Researcher: The target is an SseB family protein from Nocardioidaceae: MPTIPDPGFAGDTGMAPEGLAAALAGFDADPTSGYPEVLAELSRSRLLAPVVAVLGEVEYDENGLAHDKTSDMATVLVQAPDGRTALLAFTSTETMARWDPRARPVPATTSVIARAARQDGASVIVVDIAGPVRYVVAEQDLDPLAQGLQLLRLGDELAWVG

The starting minibinder is: MKVKVSVLFLDKDKPLYTKTTFEADEKEIEKIIELAREKFEKINGVLLIAIEDENGNQWYYLYIR

Predicted structure:
Amino acid sequence: MPTIPDPGFAGDTGMAPEGLAAALAGFDADPTSGYPEVLAELSRSRLLAPVVAVLGEVEYDENGLAHDKTSDMATVLVQAPDGRTALLAFTSTETMARWDPRARPVPATTSVIARAARQDGASVIVVDIAGPVRYVVAEQDLDPLAQGLQLLRLGDELAWVG
Amino acid sequence: MKVKVSVLFLDKDKPLYTKTTFEADEKEIEKIIELAREKFEKINGVLLIAIEDENGNQWYYLYIR
Repeated sequence: MPTIPDPGFAGDTGMAPEGLAAALAGFDADPTSGYPEVLAELSRSRLLAPVVAVLGEVEYDENGLAHDKTSDMATVLVQAPDGRTALLAFTSTETMARWDPRARPVPATTSVIARAARQDGASVIVVDIAGPVRYVVAEQDLDPLAQGLQLLRLGDELAWVG
Repeated sequence: MKVKVSVLFLDKDKPLYTKTTFEADEKEIEKIIELAREKFEKINGVLLIAIEDENGNQWYYLYIR
């Protein structure tokens, strides 16, 4: 059964936000020009964090008290062979289900996702790893996103504004 | 068996994305990975290889520098 969305995301249908979906299509056609346009849309969008059912196991805190891991936002990290990690996030319930149909989508702003990536030591965020359009947030862009800055067009250029 | 292969490079220093999608025989996957990793040797960033079979199963090779 799908969960009721977080009250801060009322009316969220689980589809990719329209502006973000359009930017991803442009990126797919021309990655060089499209990269910053997707980043701009991400900076003012929400992503879906996957919660995998296996992570719902009982967890004991440092005082020996049991609690349900599903009460906290869990991050999914993918480890590269040299030890660096990527945090997974998704633009829609459909793109998440392509990766793992059992994963439960939890909406969060991109700044919350980026802060989680920094806290968990991830070097990048991989958006929609299972496609159809895959996007990677470069390491240098994690800090502005985590700070809640938005990438806005000022004349012919994009600038982080906050 | 035929697979769809997607190879994405992110060079974080430029930044520059390149991506290519093509069909290949499953037996070619090891060579594809080897060639992609050779190109990645001169890149600081990310190499993501995604492979999808005819049944929609996917697996990934991820390298981050």

Modeller: All structures and binding effects here are computed predictions, not measurements.

Researcher: On binder strand 4, Leu62 touches target Val78, and Ile64 meets target Ala80, Arg84, Thr85 and Ala86. Does the L62K, I64V variant hold on more tightly?

Modeller: Seemingly not; its predicted grip loosens greatly, and no reliable binding arrangement emerges. A charge beside valine and a shorter neighbour could both contribute.

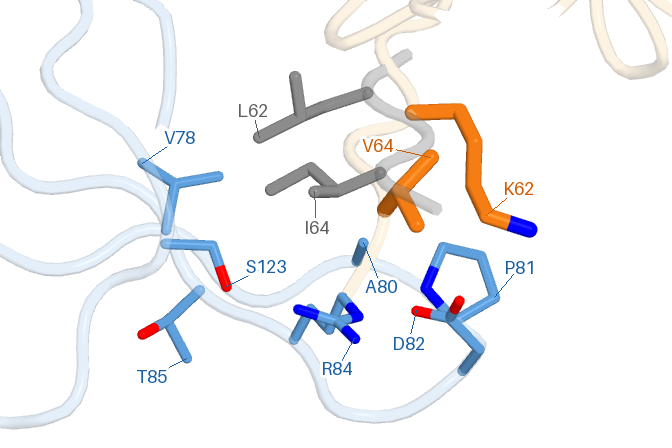
L62K and I64V overlaid on the earlier pose near target Val78, Ala80 and Arg84, with old side chains gray, new ones orange and target residues blue. The close-ups each come from a single predicted structure, whose polar contacts are dashed; a bond that most other predictions lack is treated as absent in the text.

Researcher: Binder Ser6, on strand 1, hydrogen-bonds to target Arg134. Could S6T with L62F give a tighter hold?

Modeller: No, a far looser one is predicted. Phe62 reaches target Val78 and Ala86, but Thr6 only grazes Arg134. The lost hydrogen bond may matter, though neither replacement is isolated.

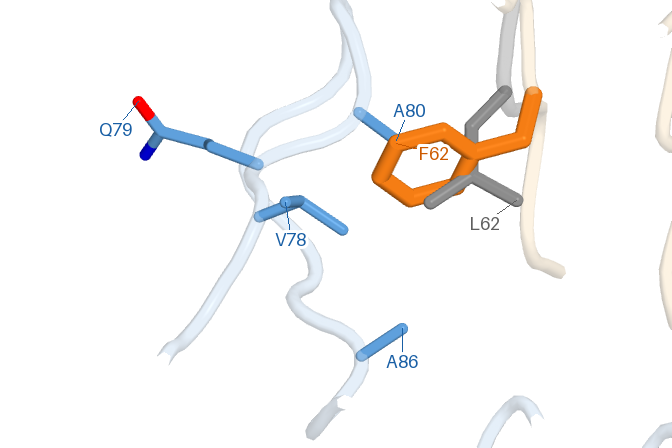
L62F beside target Val78, Ala80 and Ala86.

Researcher: Binder Tyr60, on strand 4, rests against target Trp99, Ile129 and Ala130. Your call on Y60F: keep, cut, or indifferent?

Modeller: Indifferent; predicted binding is flat, so tyrosine stays. Phenylalanine makes the same contacts, suggesting the hydroxyl adds little.

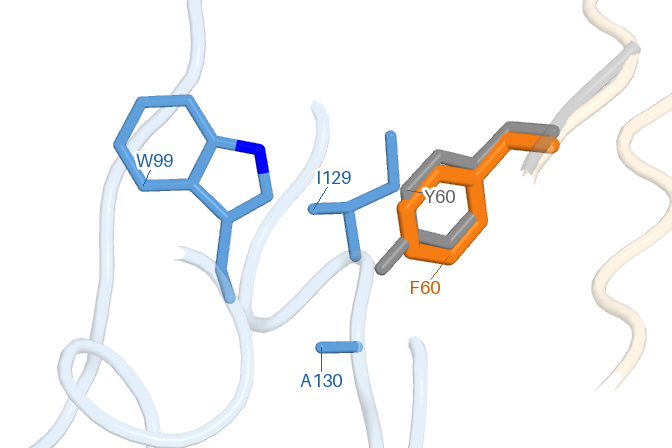
Y60F against target Trp99, Ile129 and Ala130.

Researcher: Binder Leu48, on strand 3, contacts target Ile129. How does L48S compare with the reference, our best design so far?

Modeller: It is predicted to bind far more weakly, with no dependable placement. Small, polar serine probably cannot replace leucine's hydrophobic contact.

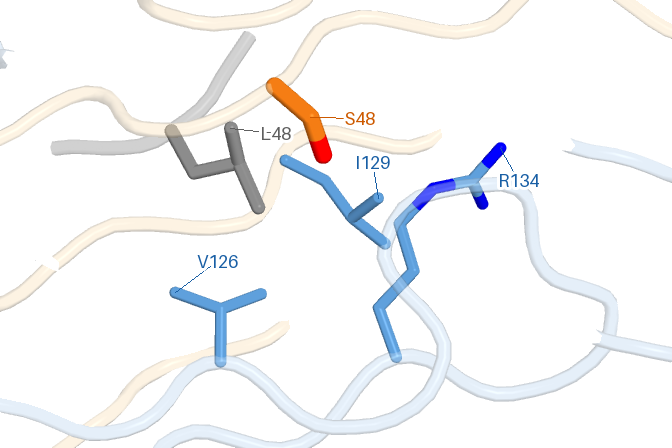
L48S near target Val126, Ile129 and Arg134.

Researcher: Binder Leu16, on strand 2, just brushes target Thr32. Does the L16Y variant grip more tightly?

Modeller: Seemingly not; its modelled grip loosens sharply, and its position becomes uncertain. The ring may fit poorly, but so faint an original contact doesn't explain the loss.

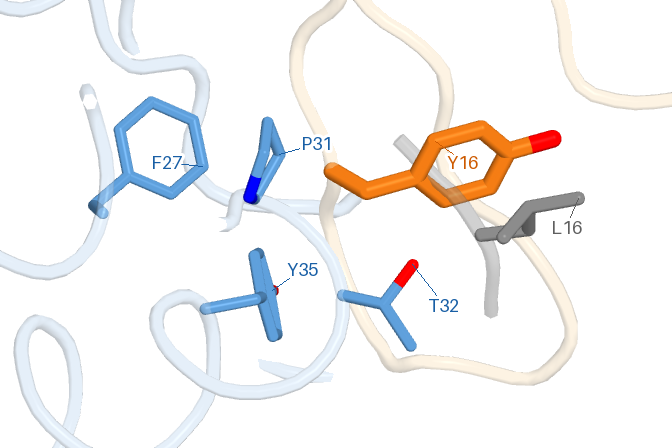
L16Y overlaid on the earlier pose near target Pro31, Thr32 and Tyr35.

Researcher: Back at the binder leucine touching target Ile129, could L48A tighten the hold?

Modeller: No, a much looser hold is expected, without a convincing complex. Alanine is nonpolar yet fails like serine, so leucine's bulk probably matters.

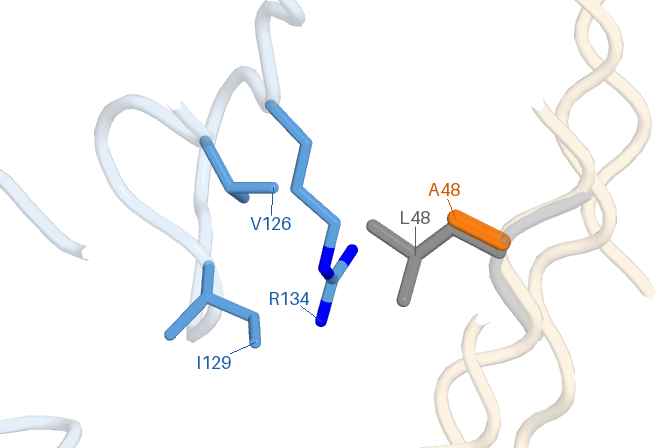
L48A near target Val126, Ile129 and Arg134.

Researcher: Binder loop residue Lys12 forms a salt bridge with target Glu139 and a backbone hydrogen bond to Gln140. Binder Tyr17, on strand 2, touches target Phe27, Tyr35 and Val136, hydrogen-bonding to that valine's backbone. Keep or cut K12T with Y17W?

Modeller: Indifferent; computed binding is level, so the reference stands. Thr12 loses those bonds. Trp17 adds target Pro31 and Tyr135 and trades the Val136 bond for a backbone bond to Thr32. Gains may offset losses.

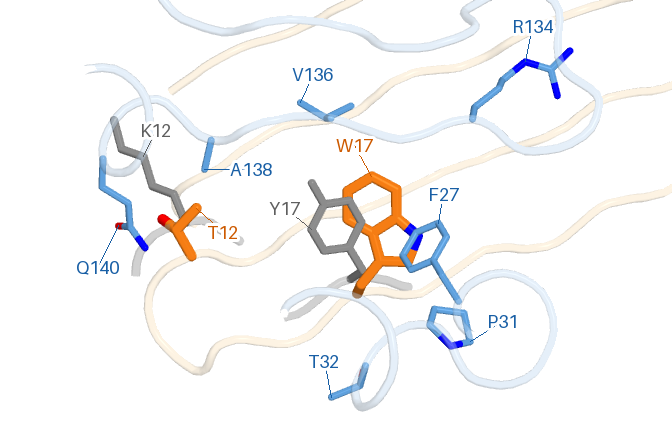
K12T and Y17W with target Phe27, Pro31, Val136 and Gln140.

Researcher: Binder Ala50, on strand 3, lies against target Arg134. Describe how A50K binds when paired with K12G at the salt-bridging lysine.

Modeller: Far more weakly than the reference in the prediction, with no settled pose. Lysine may repel Arg134, while glycine forfeits the bridge and could loosen the loop.

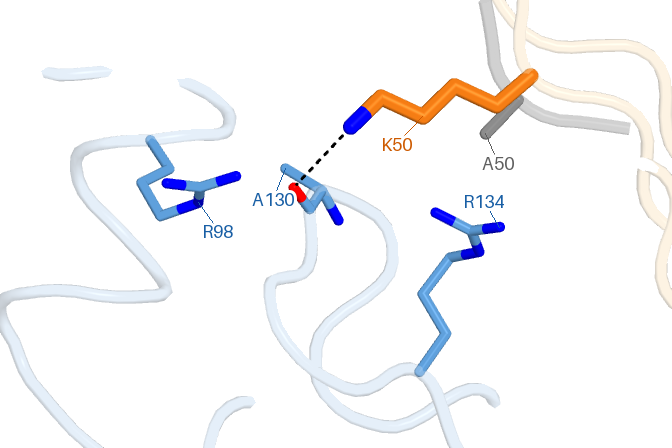
A50K near target Arg98, Ala130 and Arg134.

Researcher: Binder Leu10, on strand 1, contacts target Val136 and Ala138. Does L10K, with S6L at the serine bonded to target Arg134, hold more tightly?

Modeller: Seemingly not; the predicted grip is far looser. Lys10 exchanges Val136 for target Tyr35, Leu6 touches Arg134 without a hydrogen bond, and binder Leu8 loses Arg134. Either change in polarity could be responsible.

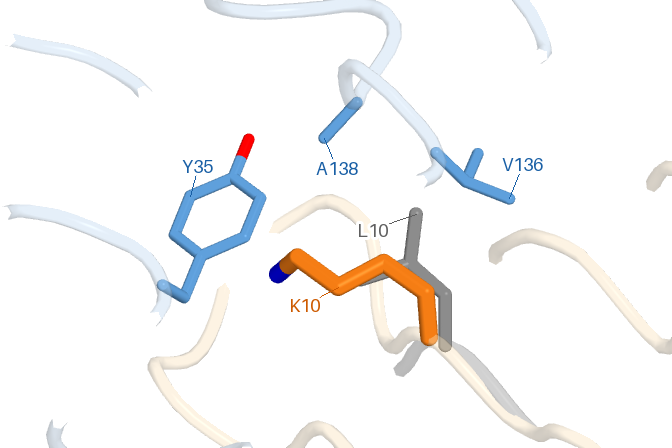
L10K beside target Tyr35, Val136 and Ala138.

Researcher: Binder Gln58, on strand 4, hydrogen-bonds to target Arg134 and the backbone of Ala130. Could Q58E give a tighter hold?

Modeller: No, the computed hold is looser. Despite its complementary charge, Glu58 only skims target Arg98 and Arg134, along with Ala130. Glutamate cannot donate a hydrogen bond to a backbone carbonyl, which may explain this.

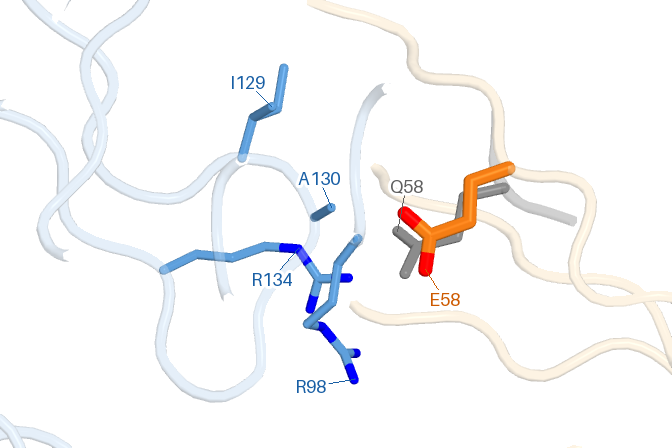
Q58E near target Arg98, Ala130 and Arg134.

Researcher: Binder Glu52, on strand 3, lightly touches target Arg98. What is your call on E52K?

Modeller: Cut; predicted binding worsens. Lys52 sits near Arg98, probably repelling it. Binder Gln58 also leaves target Ala130 and Arg134 for the Arg98 backbone.

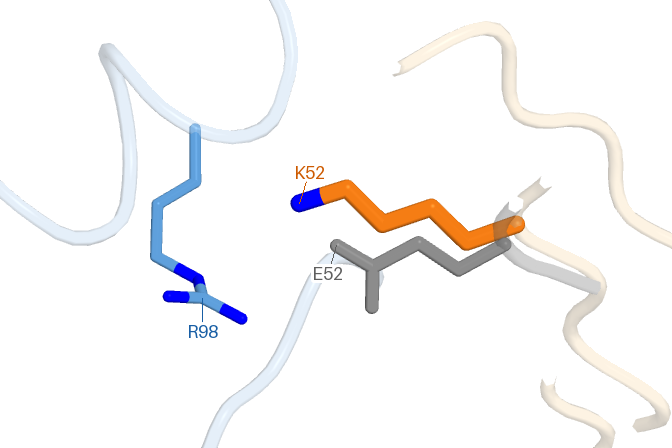
E52K beside target Arg98.

Researcher: Binder Ile64 nestles among target Ala80, Arg84, Thr85 and Ala86. How does I64R compare with the reference?

Modeller: It is expected to bind much more weakly. Arginine gains a salt bridge to target Asp82 and hydrogen bonds to Ser123 and the Arg84 backbone, but approaches Arg84's positive charge. Binder Leu48 and Leu62 also lose their hydrophobic contacts. Those costs apparently outweigh the new bonds.

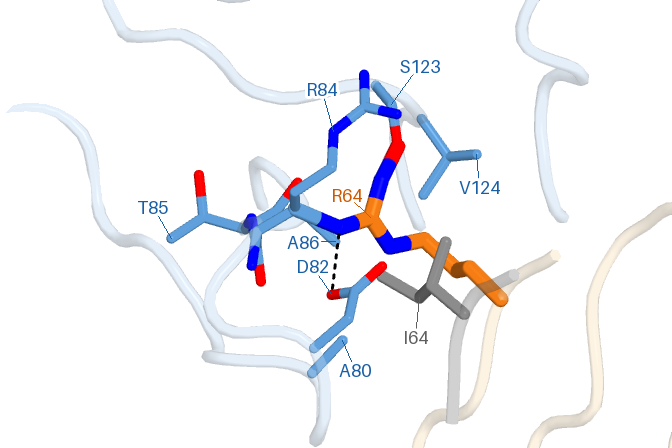
I64R among target Asp82, Arg84 and Ser123.

Researcher: Binder Tyr17 lies against target Phe27, Tyr35 and Val136. Does the Y17H variant hold on more tightly?

Modeller: Seemingly not; its predicted grip stays similar, and it isn't adopted. Histidine loses Val136 but keeps both aromatic partners, which may suffice.

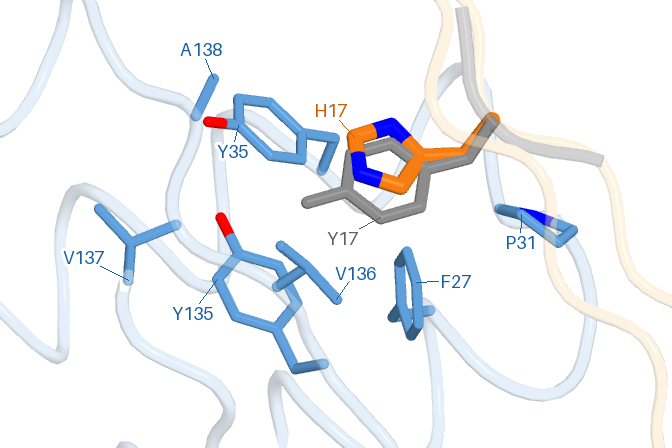
Y17H near target Phe27, Tyr35 and Val136.

Researcher: Could L62F with I64T tighten the hold where the binder meets target Val78 and the patch around Ala80?

Modeller: No, it loosens in the prediction. Phe62 spreads across target Val78, Ala80, Thr85, Ala86 and Val124, while Thr64 retains only Arg84. The ring may not fully compensate for the missing isoleucine.

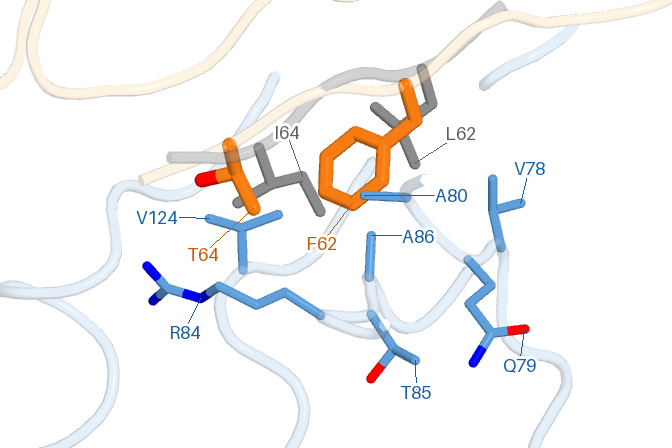
L62F and I64T with target Val78, Ala80, Arg84 and Val124.

Researcher: Give me a call on Y17Q, replacing the binder tyrosine bonded to target Val136's backbone.

Modeller: Keep; predicted binding improves, making this the reference. Gln17 preserves that bond and tyrosine's contacts while adding target Tyr135, and binder Leu8 gains Val136. A flexible amide may fit this site more comfortably than a ring.

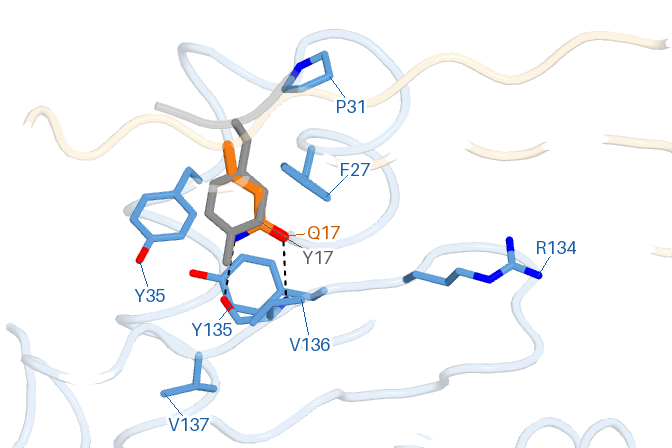
Y17Q among target Phe27, Tyr35, Tyr135 and Val136.

Researcher: Binder Lys12 still bridges to target Glu139 but now lies near Arg84. Binder Pro15, on strand 2, touches target Tyr35. Describe how K12E with P15Y binds.

Modeller: About as the reference does, by prediction, so neither is carried forward. Tyr15 hydrogen-bonds to target Asp141. Glu12 bonds to target Gln140 and the Glu139 backbone, but faces Glu139's like charge, possibly cancelling the gains.

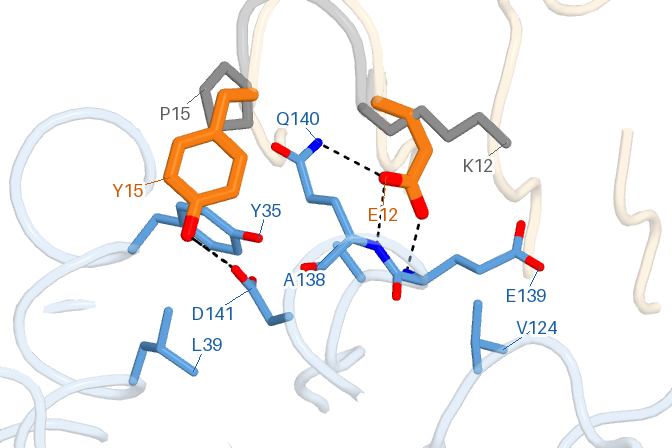
K12E and P15Y near target Tyr35, Glu139, Gln140 and Asp141.

Researcher: Binder Leu16 now sits against target Thr32. Does the L16R variant grip more tightly?

Modeller: Seemingly not; its modelled grip loosens. Arg16 scarcely reaches target Pro31 and Thr32, and contacts shift elsewhere, with binder Lys12 losing its salt bridge. Since tyrosine also fares poorly, leucine may help seat this strand.

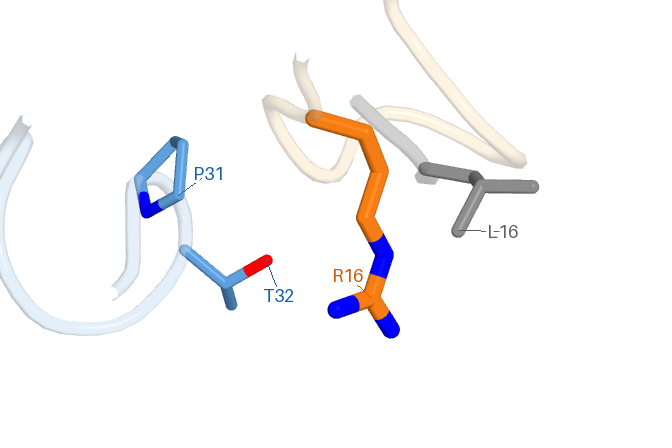
L16R near target Pro31 and Thr32, with the old binder overlaid on the new pose.

Researcher: Binder Leu48 now only brushes target Val126, Ile129 and Arg134, while Ile64 contacts target Ala80, Arg84 and Thr85. Could L48V with I64K hold more tightly?

Modeller: No, the expected hold is far looser, with no trustworthy pose. This echoes both shrinking position 48 and putting positive charge at 64; either could be responsible.

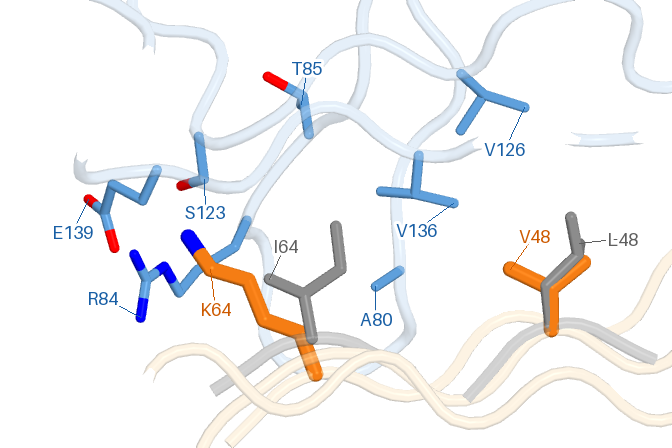
L48V and I64K overlaid on the earlier pose near target Ala80, Arg84 and Val126.

Researcher: Binder Ser6 now just grazes target Arg134, and binder Pro15 rests on target Tyr35. Keep or cut S6E with P15Y?

Modeller: Keep; computed binding improves, and this becomes the reference. Glu6 forms a salt bridge with Arg134. Tyr15 contacts target Tyr35, Leu39 and Gln140 and hydrogen-bonds to Asp141. Binder Gln17 gains a bond to Arg134's backbone, though it loses packing against target Tyr135 and Val136. Both replacements plausibly help, but neither is tried alone.

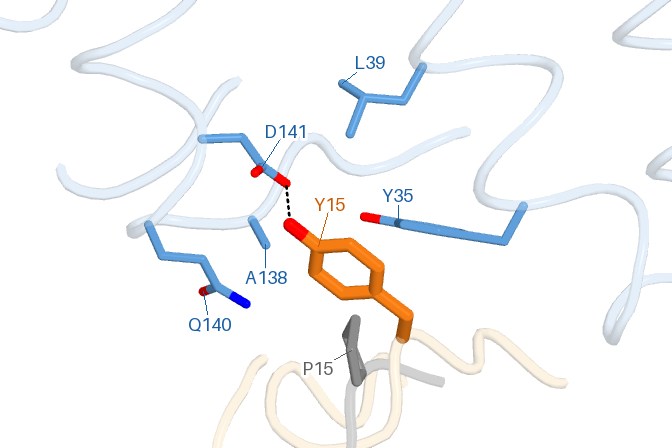
P15Y beside target Tyr35, Leu39, Gln140 and Asp141.

Researcher: Which design is best overall?

Modeller: The one carrying S6E, P15Y and Y17Q, predicted to bind far better than the start, with a confidently modelled interface: MKVKVEVLFLDKDKYLQTKTTFEADEKEIEKIIELAREKFEKINGVLLIAIEDENGNQWYYLYIR

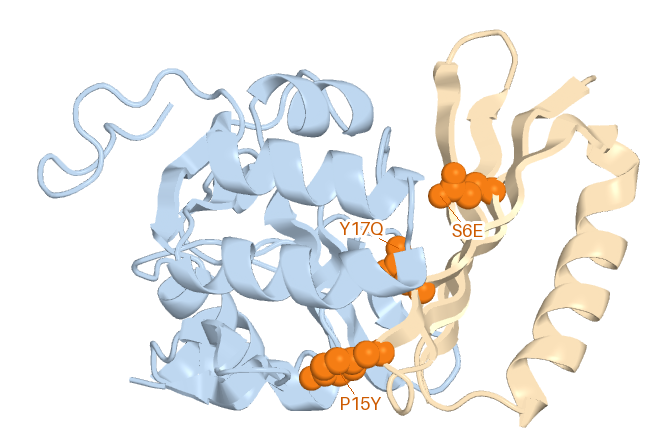
The final complex, with the target pale blue, the binder pale orange, and the S6E, P15Y and Y17Q side chains as orange spheres.

Researcher: What does this target want from a binder?

Modeller: The predictions favor substantial hydrophobic side chains at binder positions 48, 62 and 64, facing target Ile129, Val78 and the Ala80 patch. They also favor leucine at 16 and probably 10, though the evidence for 10 and 62 comes from paired replacements. Tyrosine or phenylalanine serves at 60.

Around those, they favor glutamine at binder positions 17 and 58 for bonds to the target's backbone, and Glu6 together with Tyr15 to engage target Arg134 and Asp141. They argue against shrinking binder Leu48, making position 58 acidic, or bringing positive charge toward target Arg84, Arg98 and probably Arg134.